Engineer: The target is a lipocalin-like domain-containing protein from Azospirillum, and the binder is a nanobody.

Target sequence: MTAARRCKVLGKWRLTEADQWDRAYLDLVEPAYIRFDEDGRSEMVFGALQADLGCETGVSIIFFDFEGNDEMTSIHGTGTAELAEDESLEVEISIHHGDEILIKAHRW

Starting nanobody: QLQLVESGGGLVQAGGSLRLSCTASGSVSMMGWFRQGPGKEREFVAYIDVSNGKTYYADSVKGRFTISRDNAKNTLYLQMNSLKSEDTAVYYCAAFDENEFPSYVWGKGTRVTVSS

Predicted complex (target, then binder):
Amino acid sequence: MTAARRCKVLGKWRLTEADQWDRAYLDLVEPAYIRFDEDGRSEMVFGALQADLGCETGVSIIFFDFEGNDEMTSIHGTGTAELAEDESLEVEISIHHGDEILIKAHRW
Amino acid sequence: QLQLVESGGGLVQAGGSLRLSCTASGSVSMMGWFRQGPGKEREFVAYIDVSNGKTYYADSVKGRFTISRDNAKNTLYLQMNSLKSEDTAVYYCAAFDENEFPSYVWGKGTRVTVSS
């Protein structure tokens, strides 16, 4: 495997803990996740939020922007997803004119 | 549309240093550097989150490169020390425009050549 050439963050991740929400809210509509695809069809779902992502990748980190909806409200912003030493994922989401949210995820 | 203007590239001997600059024409939420070496895919180098100052580095450059920002000039810097031939690349400034989606914008790049 050529780890230096391939982003280790690609794939689907279960969002399990957030600094502002409990598990019940994260999974309000469906089990919360973020999915990073090589083909640029990356997406995330948590709470009532659904969004498409545009990503730029490093080996162990992804920088992304997003656009989607929180219930009936259009939202957009940016974020990072960084692989931790314990192989969990640390996700930081910054909603434009809104909150910053720190989320911990595990590969799913 | 947000514009990014890079400068500071050039020819340098291995072990030497260069400082790259990138000036943004508008508000950004994150800024950073990618590079593309000969025959290689573009790869992440360093990024800074403008809102909180948190920095991110590729493993290949940690300890040698330092990213910083002058908020008054809306300018990003990359200090590159202990340069190696493997650092030879076109370096691109990139940023997320705070007010647009898709928000990602690239500069046109500045060439760095590290000779042995």

What is the site like?

Analyst: It lies mostly on beta strands, where the target's Ile61 and Phe63 form a hydrophobic patch beside Thr78 and Thr80, flanked by the acidic Glu56, Asp65, Glu92 and Glu100. Numbering runs sequentially along each chain, without an antibody scheme. Every structure and outcome here is a computed prediction rather than a measurement.

Engineer: With the starting nanobody as parent, what does Phe96Trp do?

Analyst: It is predicted to weaken binding greatly. Phe96 rests against the target's Phe63, Phe64, Asp65 and Thr78, whereas the tryptophan candidate cannot be placed reliably. The larger ring may not fit this central spot.

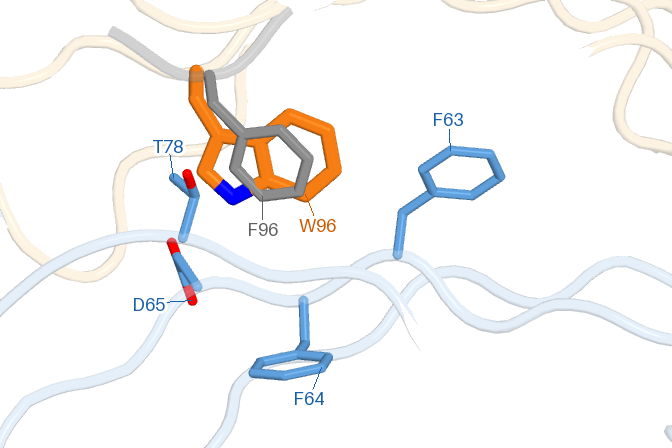
Phe96Trp, with the old side chain gray, the new one orange, and target Phe63, Phe64, Asp65 and Thr78 blue. Only one of the repeated predictions is pictured each time, with dashes for its possible hydrogen bonds; some don't hold up in repeat predictions, and the text doesn't count them.

Engineer: What about Met30Phe?

Analyst: Predicted binding is essentially unchanged. The ring keeps methionine's contacts with the target's Phe63 and Thr80 and also reaches Thr78 and Gly79. Covering more surface brings no clear benefit, so Met30 stays.

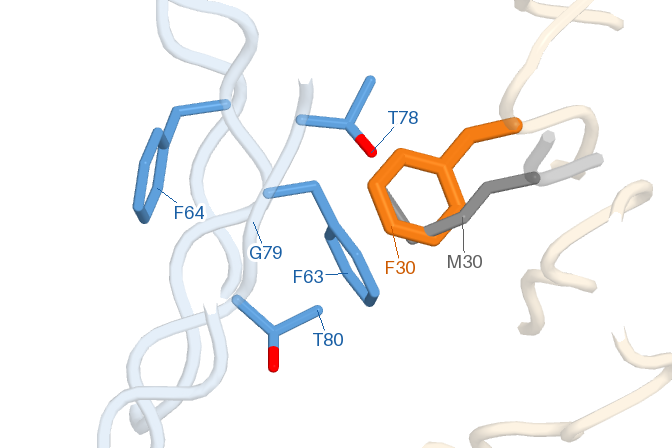
Met30Phe beside target Phe63, Thr78, Gly79 and Thr80.

Engineer: And Phe101Ile?

Analyst: Binding is predicted to weaken sharply. Phe101 lies across the target's Asp65, Phe66 and Glu67, and no convincing complex emerges with isoleucine. A flat ring probably covers that stretch of strand better than a smaller, branched chain.

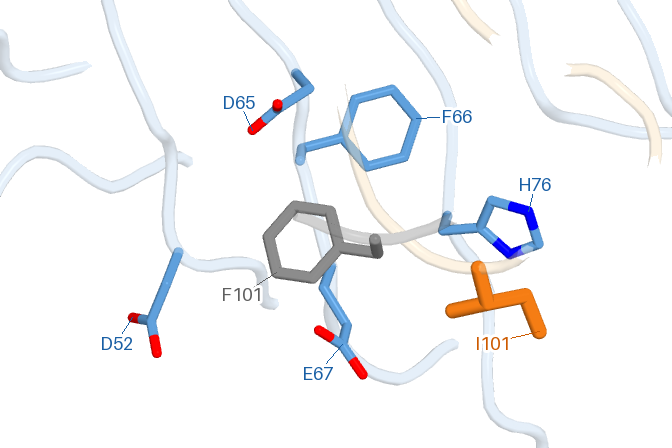
Phe101Ile near target Asp65, Phe66 and Glu67.

Engineer: How does Asp49Arg fare?

Analyst: This change is predicted to strengthen binding greatly. Asp49 holds a negative charge close to the target's Glu92. Arginine instead packs against Glu92, forms a salt bridge with it and hydrogen bonds to target Thr80. Turning repulsion into attraction likely explains the gain, and this candidate becomes the parent.

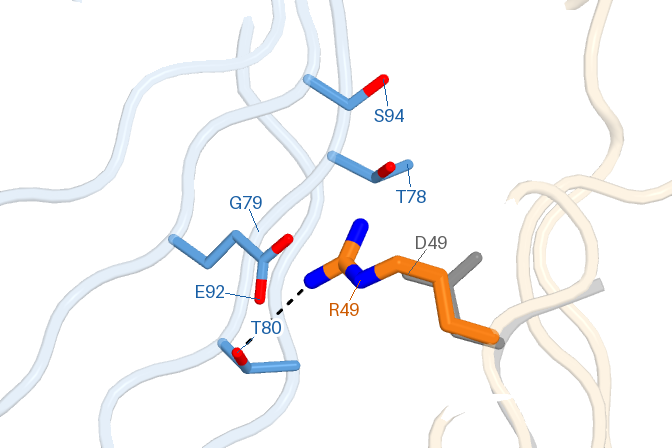
Asp49Arg with target Thr80, Glu92 and Ser94.

Engineer: What happens with Tyr56Arg + Ser103Met?

Analyst: Together they are predicted to weaken binding severely. In the parent, Tyr56 meets the target's Ile61, Phe63 and Glu82, while Ser103 hydrogen bonds to target Asp65 through both backbone and side chain. The candidate has no dependable placement. Losing the ring or replacing the small serine could each be responsible.

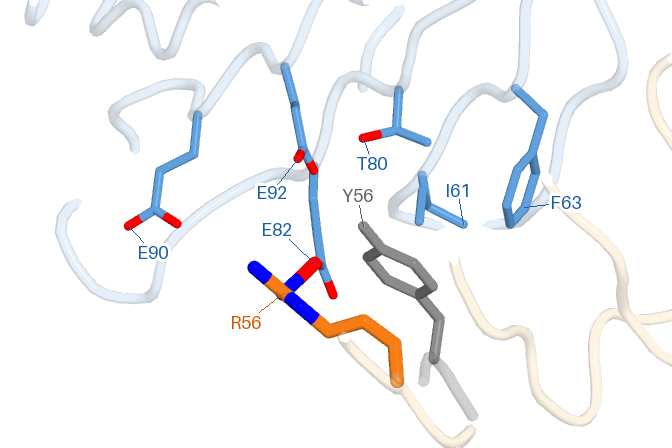
Tyr56Arg near target Ile61, Phe63 and Glu82.

Engineer: And Ser51Asn?

Analyst: It leaves predicted binding about level. Either side chain hydrogen bonds to the target's Glu100, so asparagine seems to do the same job. New hydrogen bonds from binder Arg49 to target Ser94 and binder Tyr56 to target Thr80 make no evident difference, and Ser51 stays.

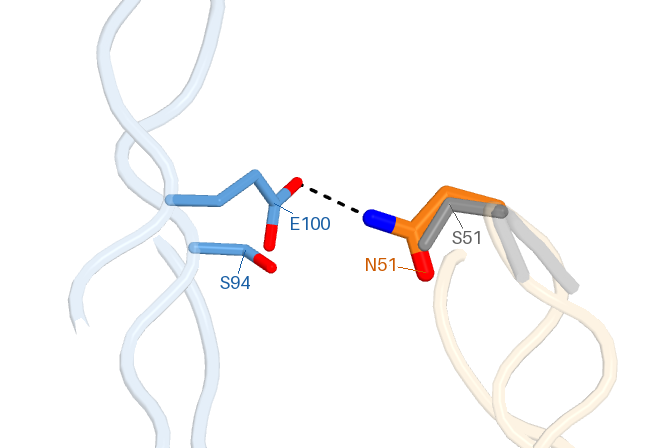
Ser51Asn beside target Ser94 and Glu100.

Engineer: What does Phe96Val do?

Analyst: Valine is predicted to weaken binding greatly, leaving the nanobody's position uncertain. It is probably too short to replace the ring against the target's Phe63, Phe64, Asp65 and Thr78. Taken with tryptophan, this suggests that being hydrophobic is not enough here.

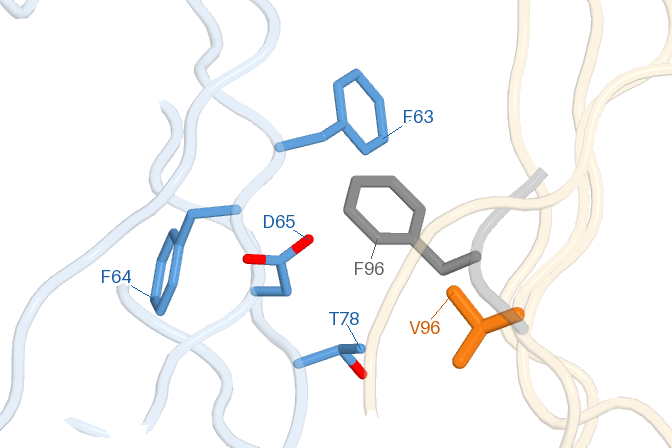
Phe96Val among target Phe63, Phe64, Asp65 and Thr78.

Engineer: How about Arg49Asn?

Analyst: That is predicted to weaken binding. Asparagine only grazes the target's Ser94, giving up the salt bridge to Glu92 and the hydrogen bond to Thr80. Binder Ser29 also loses its hydrogen bond to target Thr78. Arginine therefore seems to offer more than the removal of a negative charge, and it stays.

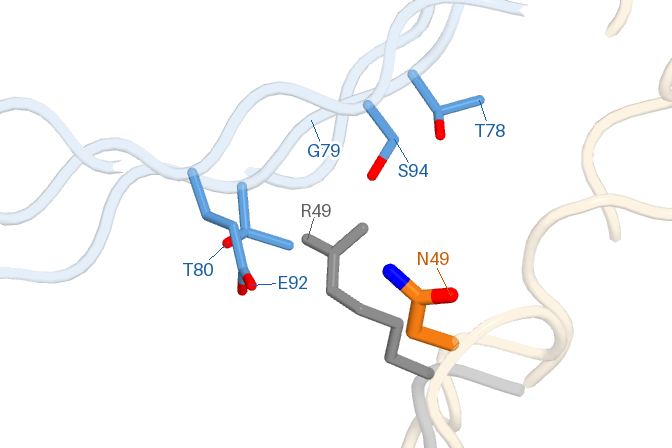
Arg49Asn with target Thr80, Glu92 and Ser94.

Engineer: And Tyr104Leu?

Analyst: Leucine is predicted to strengthen binding. It lies against the target's Glu56, as tyrosine does, and adds a backbone hydrogen bond to Asp65. Binder Ser29 gains packing against target Thr78, while binder Ser103 loses its side-chain bond to Asp65. The smaller residue may let the loop settle differently, and it joins Arg49 in the parent.

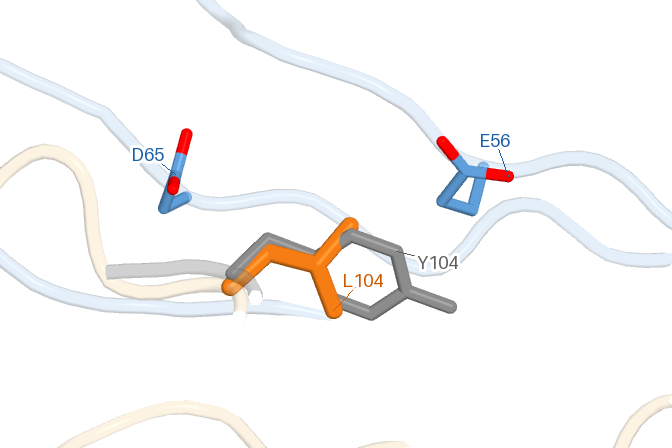
Tyr104Leu beside target Glu56 and Asp65.

Engineer: What comes of Phe96Lys + Ser103Gly?

Analyst: The pair is predicted to strengthen binding. Lys96 gives up the ring's contacts with the target's Phe63 and Thr78 but still lies along Phe64 and Asp65, forms salt bridges with Glu56 and Asp65, and hydrogen bonds to the backbone of Gly54. Gly103 loses serine's packing against Asp65 while keeping the backbone bond.

Elsewhere, the binder's Phe34 and Tyr47 gain contacts with target Glu56, and its Ser29 leaves target Thr78. Lysine plausibly suits the neighboring acids, and glycine may give it room, but their contributions cannot be separated. Both are carried into the parent.

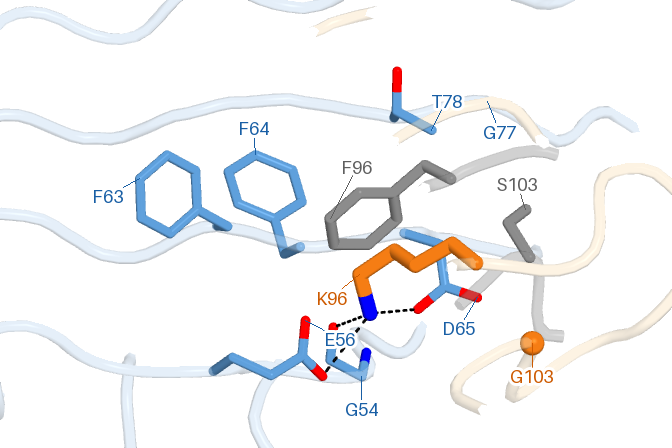
Phe96Lys + Ser103Gly with target Gly54, Glu56, Phe63, Phe64 and Asp65.

Engineer: What does Met30Gln do?

Analyst: Binding is predicted to weaken. Methionine now touches the target's Phe63 and Thr78. Glutamine keeps Thr78 and hydrogen bonds to the backbone of Gly79, but loses Phe63, and binder Tyr47 loses its hydrogen bond to target Glu56. Since phenylalanine is tolerated in the starting design, nonpolar contact with Phe63 may be what matters.

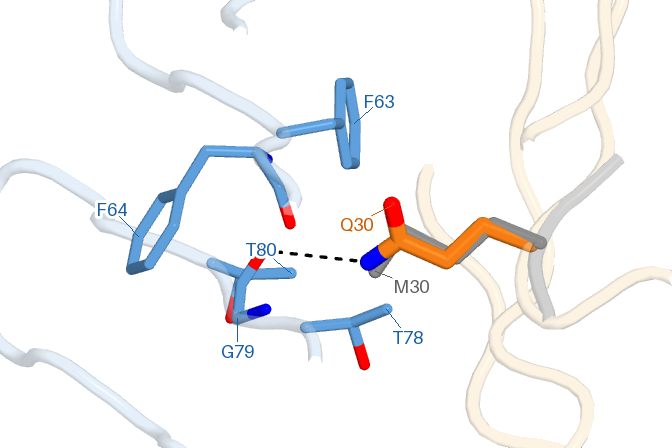
Met30Gln near target Phe63, Thr78 and Gly79.

Engineer: And Asn99Gly?

Analyst: It is predicted to weaken binding greatly, with no trustworthy arrangement of the complex. Asn99 has no consistent contact with the target, so contacts do not explain this. Glycine might make the binder's loop too flexible.

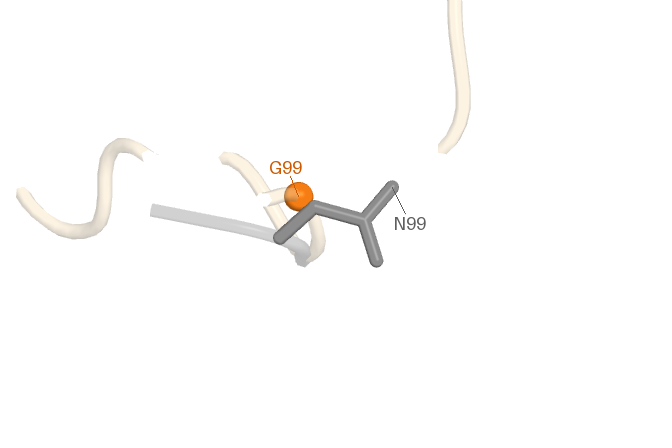
Asn99Gly laid onto the parent's pose, with no target residue close enough to draw.

Engineer: How does Lys96Tyr + Asp97Pro compare?

Analyst: This candidate is predicted to weaken binding sharply. Tyr96 packs against the target's Phe63, Phe64, Asp65 and Thr78 and hydrogen bonds to the backbone of Phe63, but the salt bridges to Glu56 and Asp65 vanish. Neither residue at binder position 97 steadily touches the target. The cost could come from the lost charge, from proline constraining the loop, or from both.

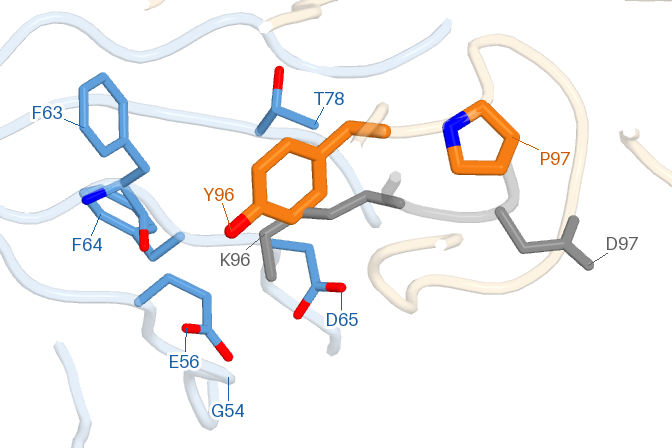
Lys96Tyr + Asp97Pro with target Glu56, Phe63, Phe64, Asp65 and Thr78.

Engineer: What about Leu104Met?

Analyst: Methionine is predicted to weaken binding. It touches the target's Glu56 as leucine does, but Glu56 loses its hydrogen bond with binder Tyr47 and its salt bridge with binder Lys96. Compact leucine may fit beside this acid better than either methionine or tyrosine.

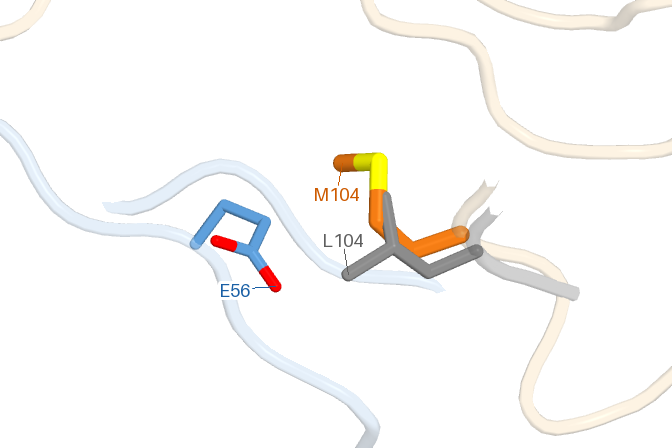
Leu104Met beside target Glu56.

Engineer: And Pro102Ser?

Analyst: The change is predicted to weaken binding severely. Pro102 only brushes the target's Asp65, yet with serine the nanobody finds no reliable position. So light a contact hardly accounts for that, and proline's rigidity may instead hold the neighboring Phe101 in place.

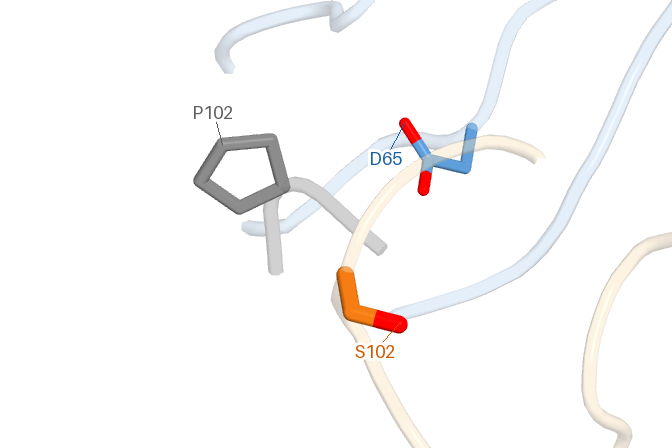
Pro102Ser near target Asp65.

Engineer: What does Glu98Asp do?

Analyst: It is predicted to weaken binding greatly. Both acids rest against the target's His96, although with aspartate binder Tyr47 loses its bond to target Glu56, and binder Arg49 leaves target Gly79. The shorter chain may shift the nanobody, but the contacts do not clearly explain so large an effect.

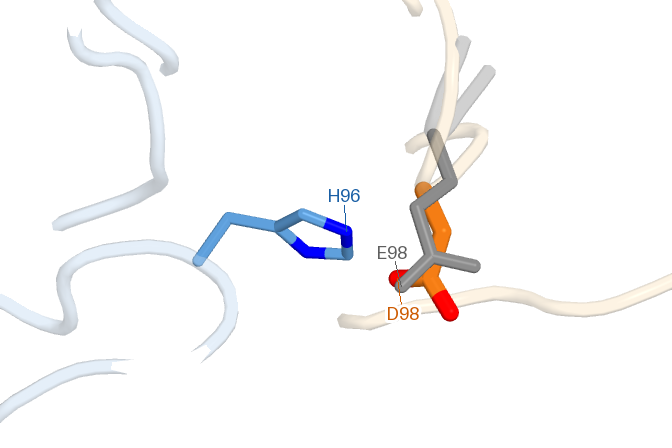
Glu98Asp beside target His96.

Engineer: And Lys96Tyr + Asn99Gly?

Analyst: Binding is predicted to weaken sharply, and no credible complex results. Tyrosine cannot make lysine's salt bridges with the target's Glu56 and Asp65. However, Asn99Gly alone has a similar outcome, so this says little about tyrosine itself. The parent stands.

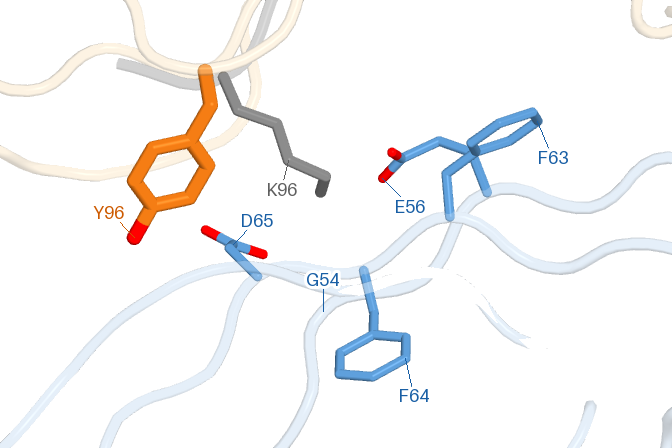
Lys96Tyr laid onto the parent's pose, with target Gly54, Glu56, Phe63, Phe64 and Asp65.

Engineer: Which design is best overall?

Analyst: The one carrying Asp49Arg + Phe96Lys + Ser103Gly + Tyr104Leu. It is predicted to bind far more strongly than the starting nanobody, and its interface is modelled with confidence.

Final sequence: QLQLVESGGGLVQAGGSLRLSCTASGSVSMMGWFRQGPGKEREFVAYIRVSNGKTYYADSVKGRFTISRDNAKNTLYLQMNSLKSEDTAVYYCAAKDENEFPGLVWGKGTRVTVSS

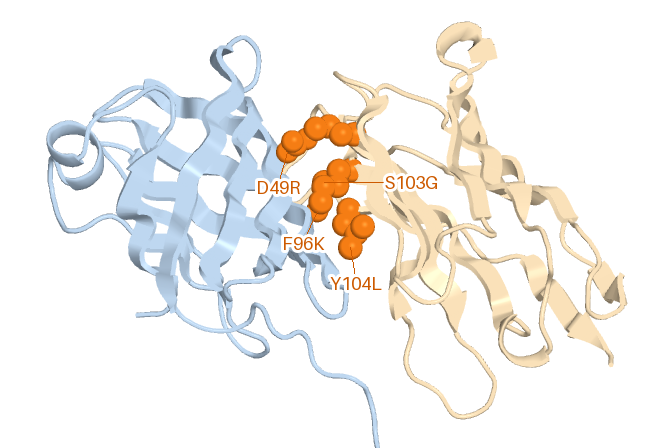
The whole final complex, with the target pale blue, the binder pale orange and the side chains that differ from the start as orange spheres.

Engineer: So what does this target want from a binder?

Analyst: The predictions favor long, positively charged side chains facing its acids. In the final design, binder Arg49 pairs with target Glu92 and Glu100, and binder Lys54 also reaches Glu92. Binder Lys96, accompanied by Gly103, bridges target Glu56 and Asp65, with Leu104 fitting alongside.

They also favor nonpolar cover for the target's Phe63, supplied by the binder's Met30, Phe44, Tyr47 and Tyr56, and an aromatic ring at binder position 101 over target Asp65 through Glu67.

On the binder, they argue against an acid or short amide at 49, glutamine at 30, tryptophan or valine at 96, and tyrosine or methionine at 104. Glu98, Asn99 and Pro102 are best kept, since even small changes to these loop residues greatly weaken predicted binding despite their limited contact with the target.